Mutating a nanobody against a response regulator receiver domain

The target was a response regulator receiver domain-containing protein from Micrococcales, possibly just one domain of it. The site spanned several helices, strand residues and connecting loops, mixing hydrophobic and charged side chains. All structures and binding effects here were computed from models, not measured.

Target sequence: MQMESTERRVAVIIEDDADIRHLLESVLTGAGFHVVATGNGLDGIAAVRTHDPLLTTLDVSMPGIDGLETARRIREFSPTHLVMISARTSEGDALRGLEAGADEYLTKPFRPRELRARIEAALRNPRAARSTL

Starting nanobody: QVQLVESGGGLVQAGGSLRLSCAASGSISYIRLAGWYRQAPGKERELVAAITRLGFTLYADSVKGRFTISRDNAKNTVYLQMNSLKPEDTAVYYCNFGGLLRTGSRFKEYEYWGKGTPVTVSS

Co-folded model of the target and the binder:
């Protein structure tokens, strides 16, 4: 009963498609995260600010929301490990995602096992830079 | 101050290999994205390869299969192994690091560029 010796691991999902959102919830819950799922960029930014997640997934293919701008806004205040998910497969699109603040860029369709592996790699590495005083 | 120092450039015959290194001097707490760019005379600077903290990589089409980017996070050093070099690879190669610094309760993304290391591939 005394399992919780480690900090609670929070992940935020930013994804408007309910089926993909549920898939992501399943994968992240299975990886040990407490998941906060959101359906649009503005709610996603608010959730990242509120919950200070270790990991955030951001679907940049969402209609009506600029996913690159969402990433830029998150980076103004959060070092969350940011995984962009996109239907766009070009190296130019991937570079733009990384420059906007993503730590990883995953193309759709993606395999749940591949996502799980990327998450587990992120868990082995400390979260973003800490300022030194 | 952070300063990036490239090394490993030089003159090499076509078909040969070079290994570029880029090391940060000074204190860096976090490198999110690192990369190599190149600029040939009369051309715009172009991406060669980029790598994220966890090893996600991108390559320009012109170098895929011949060049390999890697990083050593403990040393804050990024490498570019360049094999099967061609005269078209002749350029000044620049490394670029992007990182985050905490400023109170906020973060700022910082970007640093090296001064460049020339690579000449003779036919």
């Amino acid at each position: 009963m005394q399992m919780e010796s480690t900090e609670r691991r929070v992940a935020v999902i930013i994804e408007d498609d309910a089926d993909i959102r549920h898939l992501l919830e399943s994968v992240l819950t299975g990886a040990g995260f407490h998941v906060v799922a959101t359906g649009n960029g503005l709610d996603g930014i608010a959730a990242v600010r509120t919950h200070d997640p270790l990991l955030t997934t951001l679907d940049v293919s969402m209609p009506g929301i600029d996913g690159l701008e969402t990433a830029r806004r998150i980076r103004e205040f959060s070092p969350t490990h940011l995984v962009m998910i996109s239907a766009r497969t070009s190296e130019g699109d991937a570079l733009r995602g990384l420059e906007a603040g993503a730590d990883e860029y995953l193309t759709k369709p993606f395999r749940p096992r591949e996502l799980r592996a990327r998450i587990e790699a992120a868990l082995r590495n400390p979260r973003a830079a800490r300022s030194t005083l | 101050q952070v300063q990036l120092v490239e090394s490993g450039g030089g003159l090499v015959q076509a078909g040969g290999s070079l290994r570029l290194s880029c090391a940060a001097s000074g204190s860096i707490s976090y490198i999110r994205l690192a990369g190599w760019y190149r600029q040939a005379p009369g051309k715009e600077r172009e991406l060669v390869a980029a790598i994220t903290r966890l090893g996600f990589t991108l390559y320009a089409d012109s170098v895929k299969g011949r060049f390999t980017i890697s990083r050593d996070n403990a040393k804050n050093t990024v490498y570019l192994q360049m094999n099967s070099l061609k005269p078209e690879d002749t350029a000044v190669y620049y490394c670029n690091f992007g990182g985050l610094l905490r400023t109170g309760s906020r973060f700022k993304e910082y970007e640093y560029w090296g001064k460049g290391t020339p690579v000449t591939v003779s036919s």

Numbering is sequential along each chain, not an antibody scheme. Initially, the binder's L33, T52, F56 and L58 lay against the target's A94, L95 and L98 patch, while its CDR3 reached the target's R75 to P79 stretch. Mutations always refer to the binder, and each step began from the best design so far.

With R32I+F107I, the binder ended up much worse in predicted binding. R32 in CDR1 had hydrogen-bonded to the backbone of target L98 and A102, which an isoleucine side chain cannot do, and F107 in CDR3 had rested on target F77, S78 and P79. The variant could not be placed reliably, leaving its new contacts unknown.

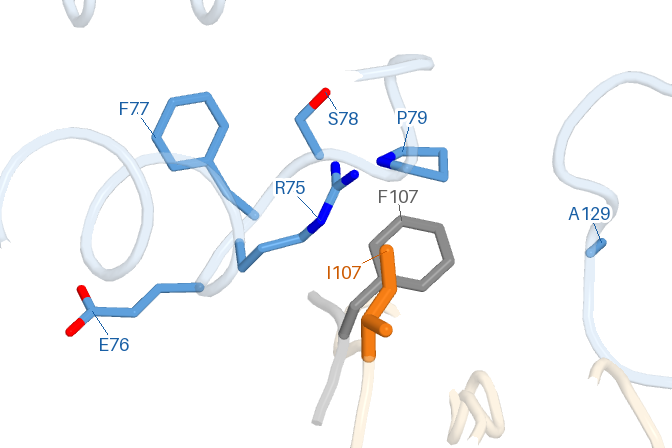
F107I near target F77, S78 and P79, with the old side chain gray, the new one orange and target residues blue. Each close-up shows one of several predicted models, with close polar atoms joined by dashes; the discussion ignores those that don't recur across predictions.

Comparing T52S+E109G with the starting design, the predicted advantage lay with the start. Serine lacks the methyl group of T52, which had touched target L98 from CDR2, and glycine may have loosened CDR3, where E109 only grazed target E99. No dependable model of the complex emerged to check either idea.

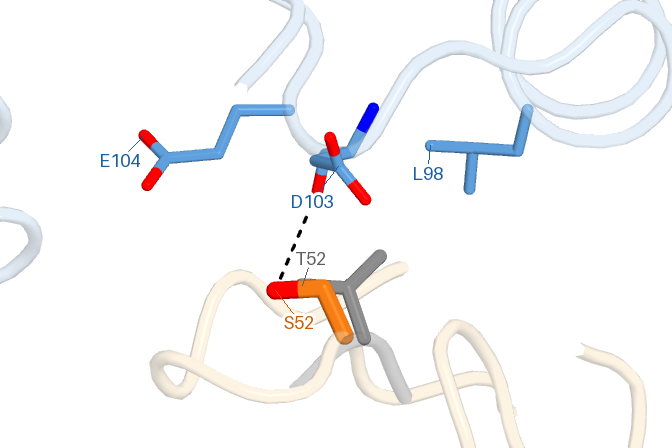
T52S near target L98, D103 and E104.

The Y30D+L58K variant was expected to bind far less tightly. Binder Y30 had hydrogen-bonded to target D103, and binder L58 had covered target A94 and L95. An acid beside an acid and a charge on a hydrophobic patch both seem unfavorable, but the binding geometry was uncertain.

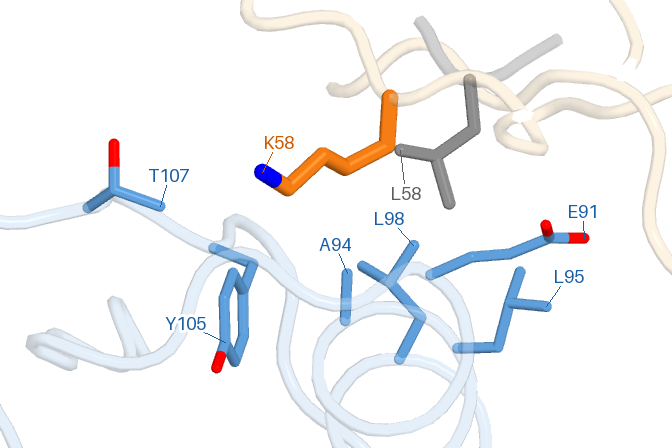
L58K near target A94, L95 and L98.

In the F107Y+E109Q variant, predicted recognition of the target improved greatly. Y107 kept the ring's contacts with target F77, S78 and P79 and added a main-chain hydrogen bond to target E76. Neutral Q109 left the acidic target E99, met target R75 and hydrogen-bonded to the backbone of target A100. Binder K64 also gained a salt bridge to target E91. Neither mutation could be credited separately, and both were carried forward.

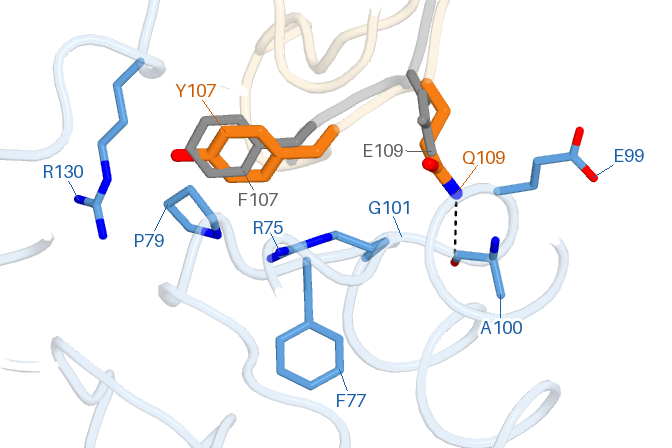
F107Y and E109Q near target R75, F77, P79 and A100.

As for Y30N+Q109D, modelled binding became much worse. N30 gave up the tyrosine's hydrogen bond to target D103 and touched target L133 instead. The shorter, charged D109 no longer held target R75 or A100.

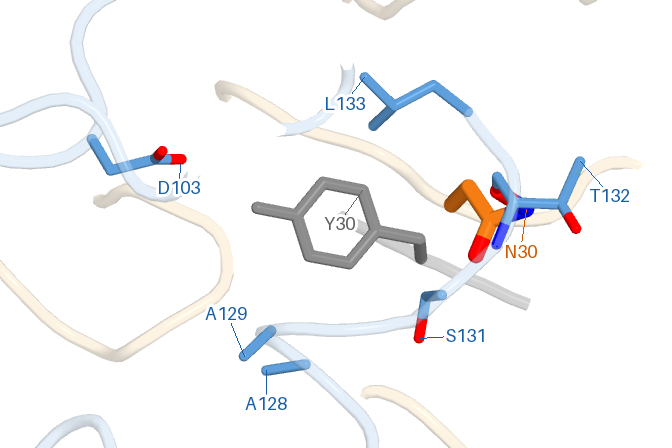
Y30N near target D103, A129 and L133.

Between L101K and the best design so far, the prediction was roughly a tie. Neither side chain at this CDR3 position made lasting contact with the target, which probably explains the indifference. The leucine stayed.

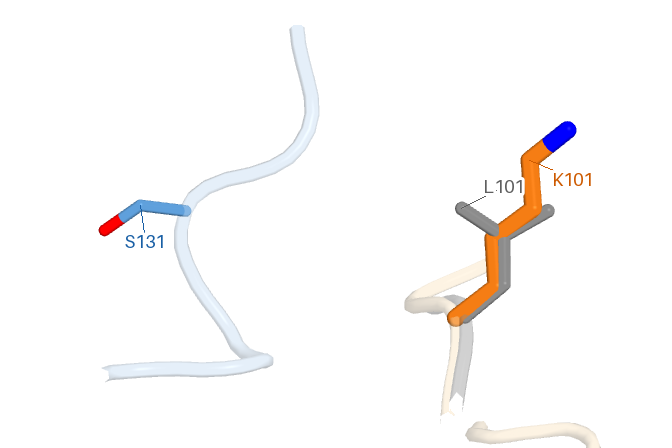
L101K near target S131.

R32H+L58F was predicted to bind much less tightly. Histidine is probably too short to reproduce the arginine's bonds to the target backbone, and phenylalanine might crowd the leucine's place on target A94, L95 and L98. Without a trustworthy placement, both explanations remained guesses.

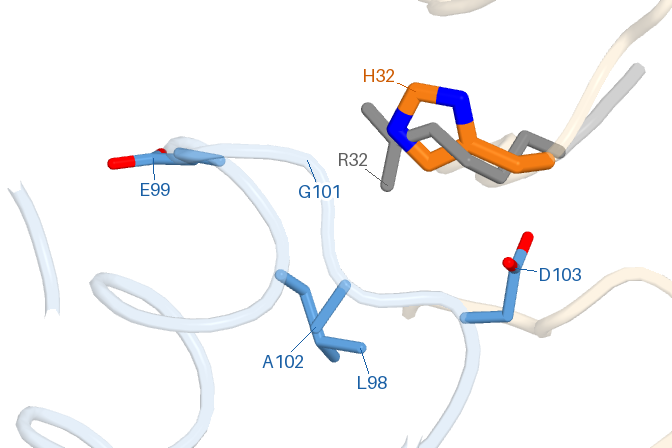
R32H near target L98, G101, A102 and D103.

With L54Y+R106N, computed recognition improved. In CDR2, L54 had touched target A121, A122 and N125, whereas Y54 reached target H81 and D103 while keeping A122. N106 surrendered a salt bridge to target E76. Nearby, binder T52 gained a hydrogen bond to the backbone of target D103, and binder Y30 lost its bond to that residue. The broad ring may have outweighed the losses, and the pair was carried forward.

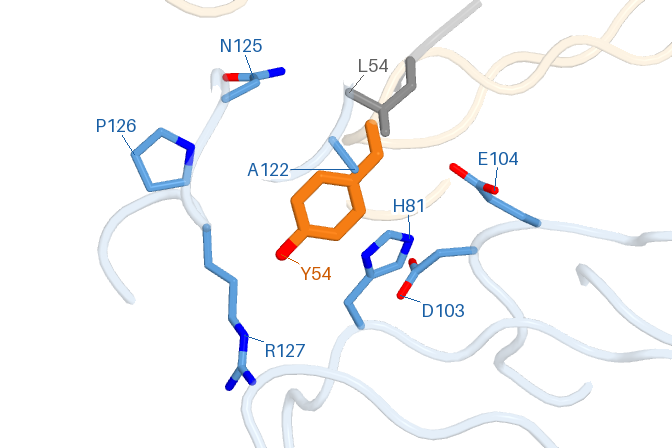
L54Y near target H81, D103, A122 and N125.

F56Q+Y107R left the binder much worse in predicted binding. F56 had spanned target L98, E104, Y105 and R118, but Q56 kept only Y105, despite bonding to its backbone. R107 still lay along target F77 to P79 but lost the main-chain bond to E76. Both places may suit a flat ring better than a flexible polar chain.

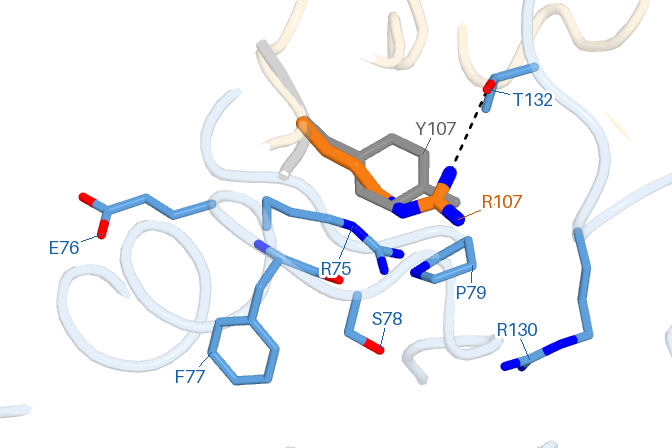
Y107R near target E76, F77, S78 and P79.

S29N+L33V against the best design so far gave the predicted advantage to the existing design. Position 29 in CDR1 merely brushed target T132 either way. L33 had pressed against target L98 and E99, while the shorter valine scarcely reached L98, making lost packing the likelier cause.

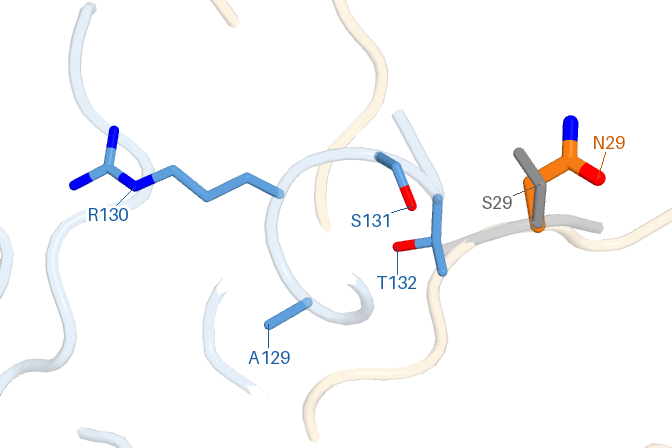
S29N near target A129, R130 and T132.

Y30N alone was expected to bind more tightly. By now Y30 only leaned on target R130, and N30 made no persistent contact, so the contacts did not explain the gain. The mutation was kept. This cast suspicion on Q109D in the earlier pairing, although Y30 had still been bonded to target D103 then.

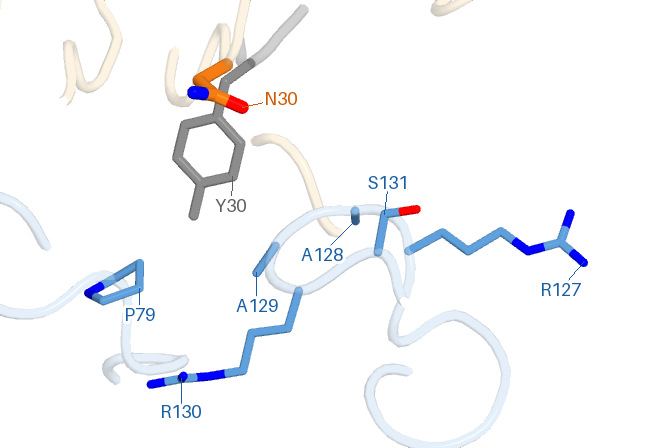
Y30N near target A128, A129 and R130.

In the Y54E variant, predicted recognition was far poorer. The tyrosine had covered target H81, D103 and A128, while glutamate retained only H81, and neighboring binder R53 lost its bonds to the target backbone. Losing the ring and bringing negative charge near target D103 and E104 probably both hurt.

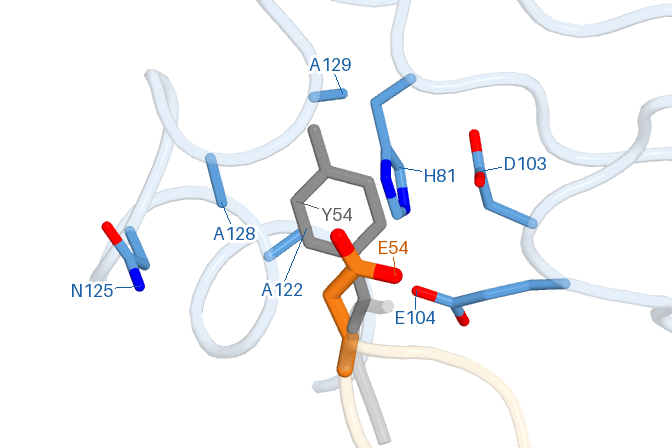
Y54E near target H81, D103, E104 and A128.

As for R53S, the binder ended up with weaker modelled binding. R53 in CDR2 had formed a salt bridge with target D103 and hydrogen bonds to the backbone of target P79 and T80. Serine only skimmed target D103 and A128. Those bonds apparently outweighed any repulsion between the arginine and nearby target R75.

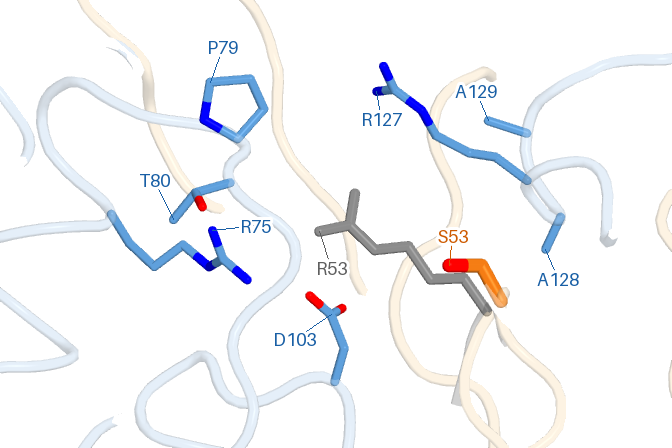
R53S near target R75, P79, T80 and D103.

Set against the best design so far, T52Y+Y54Q was at a large predicted disadvantage. T52 had fitted against target L98 and D103, where tyrosine may be too bulky, and glutamine removed the ring beside target H81. The modelled complex was too uncertain to show new contacts.

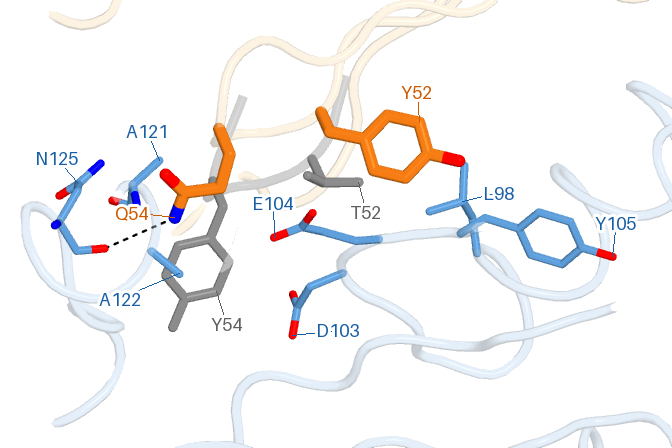
T52Y and Y54Q near target L98, D103 and E104.

The Y54T+N106P variant was expected to bind less tightly. T54 touched target H81 but no longer D103 or A128. Position 106 remained marginal to the interface, although proline may have reshaped CDR3, since binder Q109 lost contact with target R75.

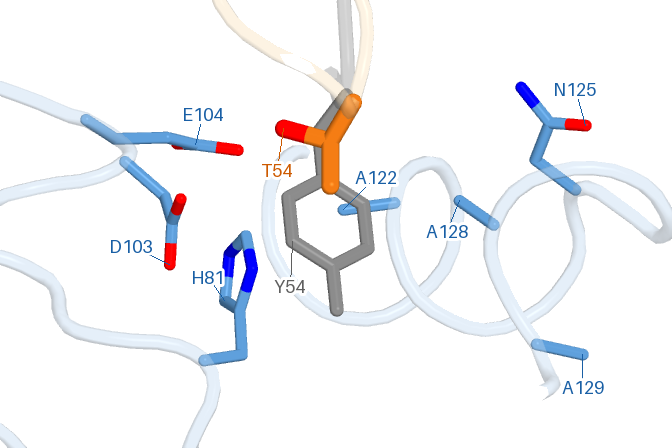
Y54T near target H81, D103 and A128.

With Y54S+Y107E, computed recognition fell sharply. S54 hydrogen-bonded to the backbone of target D103 but lost the ring's packing. E107, an acid near target E76, hardly engaged the loop that tyrosine had covered, and binder L100 slipped off target P79.

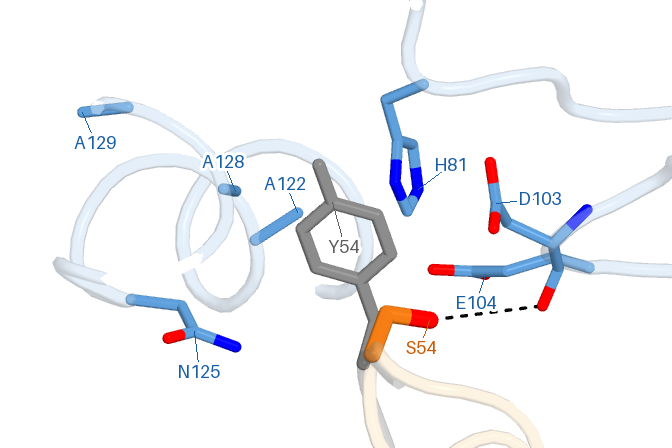
Y54S near target H81, D103 and A128.

R32Y+Y59M left predicted binding much worse. Y32 bonded to the backbone of target E99 in place of the arginine's bonds to L98 and A102. Position 59 in CDR2 only grazed target E91 before and after, so losing the arginine was the more plausible cause.

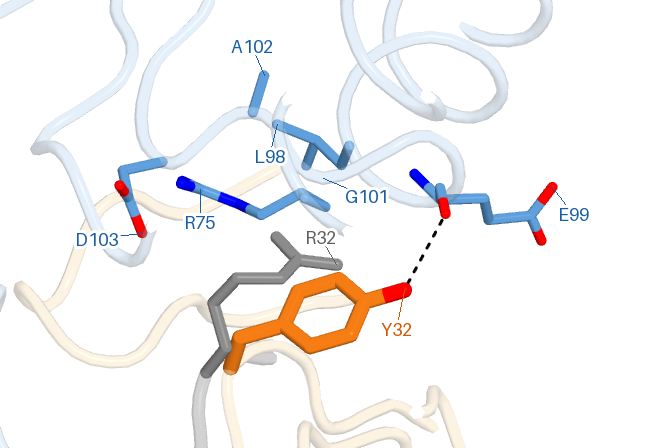
R32Y near target L98, E99, G101 and A102.

Between Y54R+F56I and the best design so far, the prediction strongly favored the existing design. R54 left target H81 and D103, forming a salt bridge with target E104 and a bond to the backbone of A121. I56 lost the ring's spread across target L98, E104 and Y105, barely reaching R118. The new polar bonds apparently could not replace the aromatic packing.

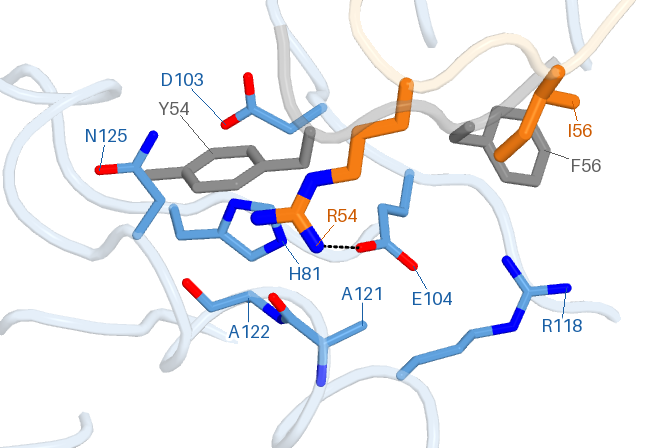
Y54R and F56I near target H81, E104, R118 and A121.

The best design overall carried Y30N+L54Y+R106N+F107Y+E109Q. It had a confidently modelled interface and was predicted to bind far better than the start.

Final nanobody: QVQLVESGGGLVQAGGSLRLSCAASGSISNIRLAGWYRQAPGKERELVAAITRYGFTLYADSVKGRFTISRDNAKNTVYLQMNSLKPEDTAVYYCNFGGLLRTGSNYKQYEYWGKGTPVTVSS

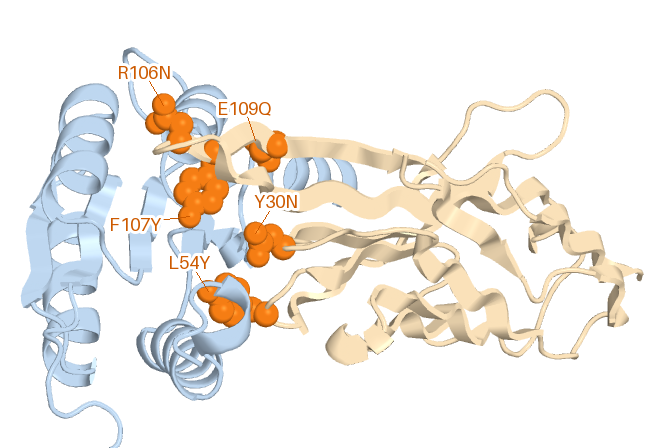
The final complex, with the target pale blue, the binder pale orange and side chains that differ from the start as orange spheres.

For this target, the predictions favored aromatic binder residues: Y54 against target H81 and D103, F56 across target L98 and Y105, and Y107 along target F77 to P79. They favored binder leucines at 33 and 58 and a compact threonine at 52 around target L98, with arginines at 32 and 53 to reach the target backbone and, from 53, the acidic D103. Neutral glutamine suited binder position 109, asparagine was preferred at 30 once the tyrosine had lost its hydrogen bond, and 101 tolerated lysine.

The predictions argued against removing those rings or arginines, shortening L33, putting charge on the hydrophobic patch, or placing acids at 54, 107 or 109. Only Y30N, L101K, Y54E and R53S were tested alone, so the other preferences remained inferences from paired mutations.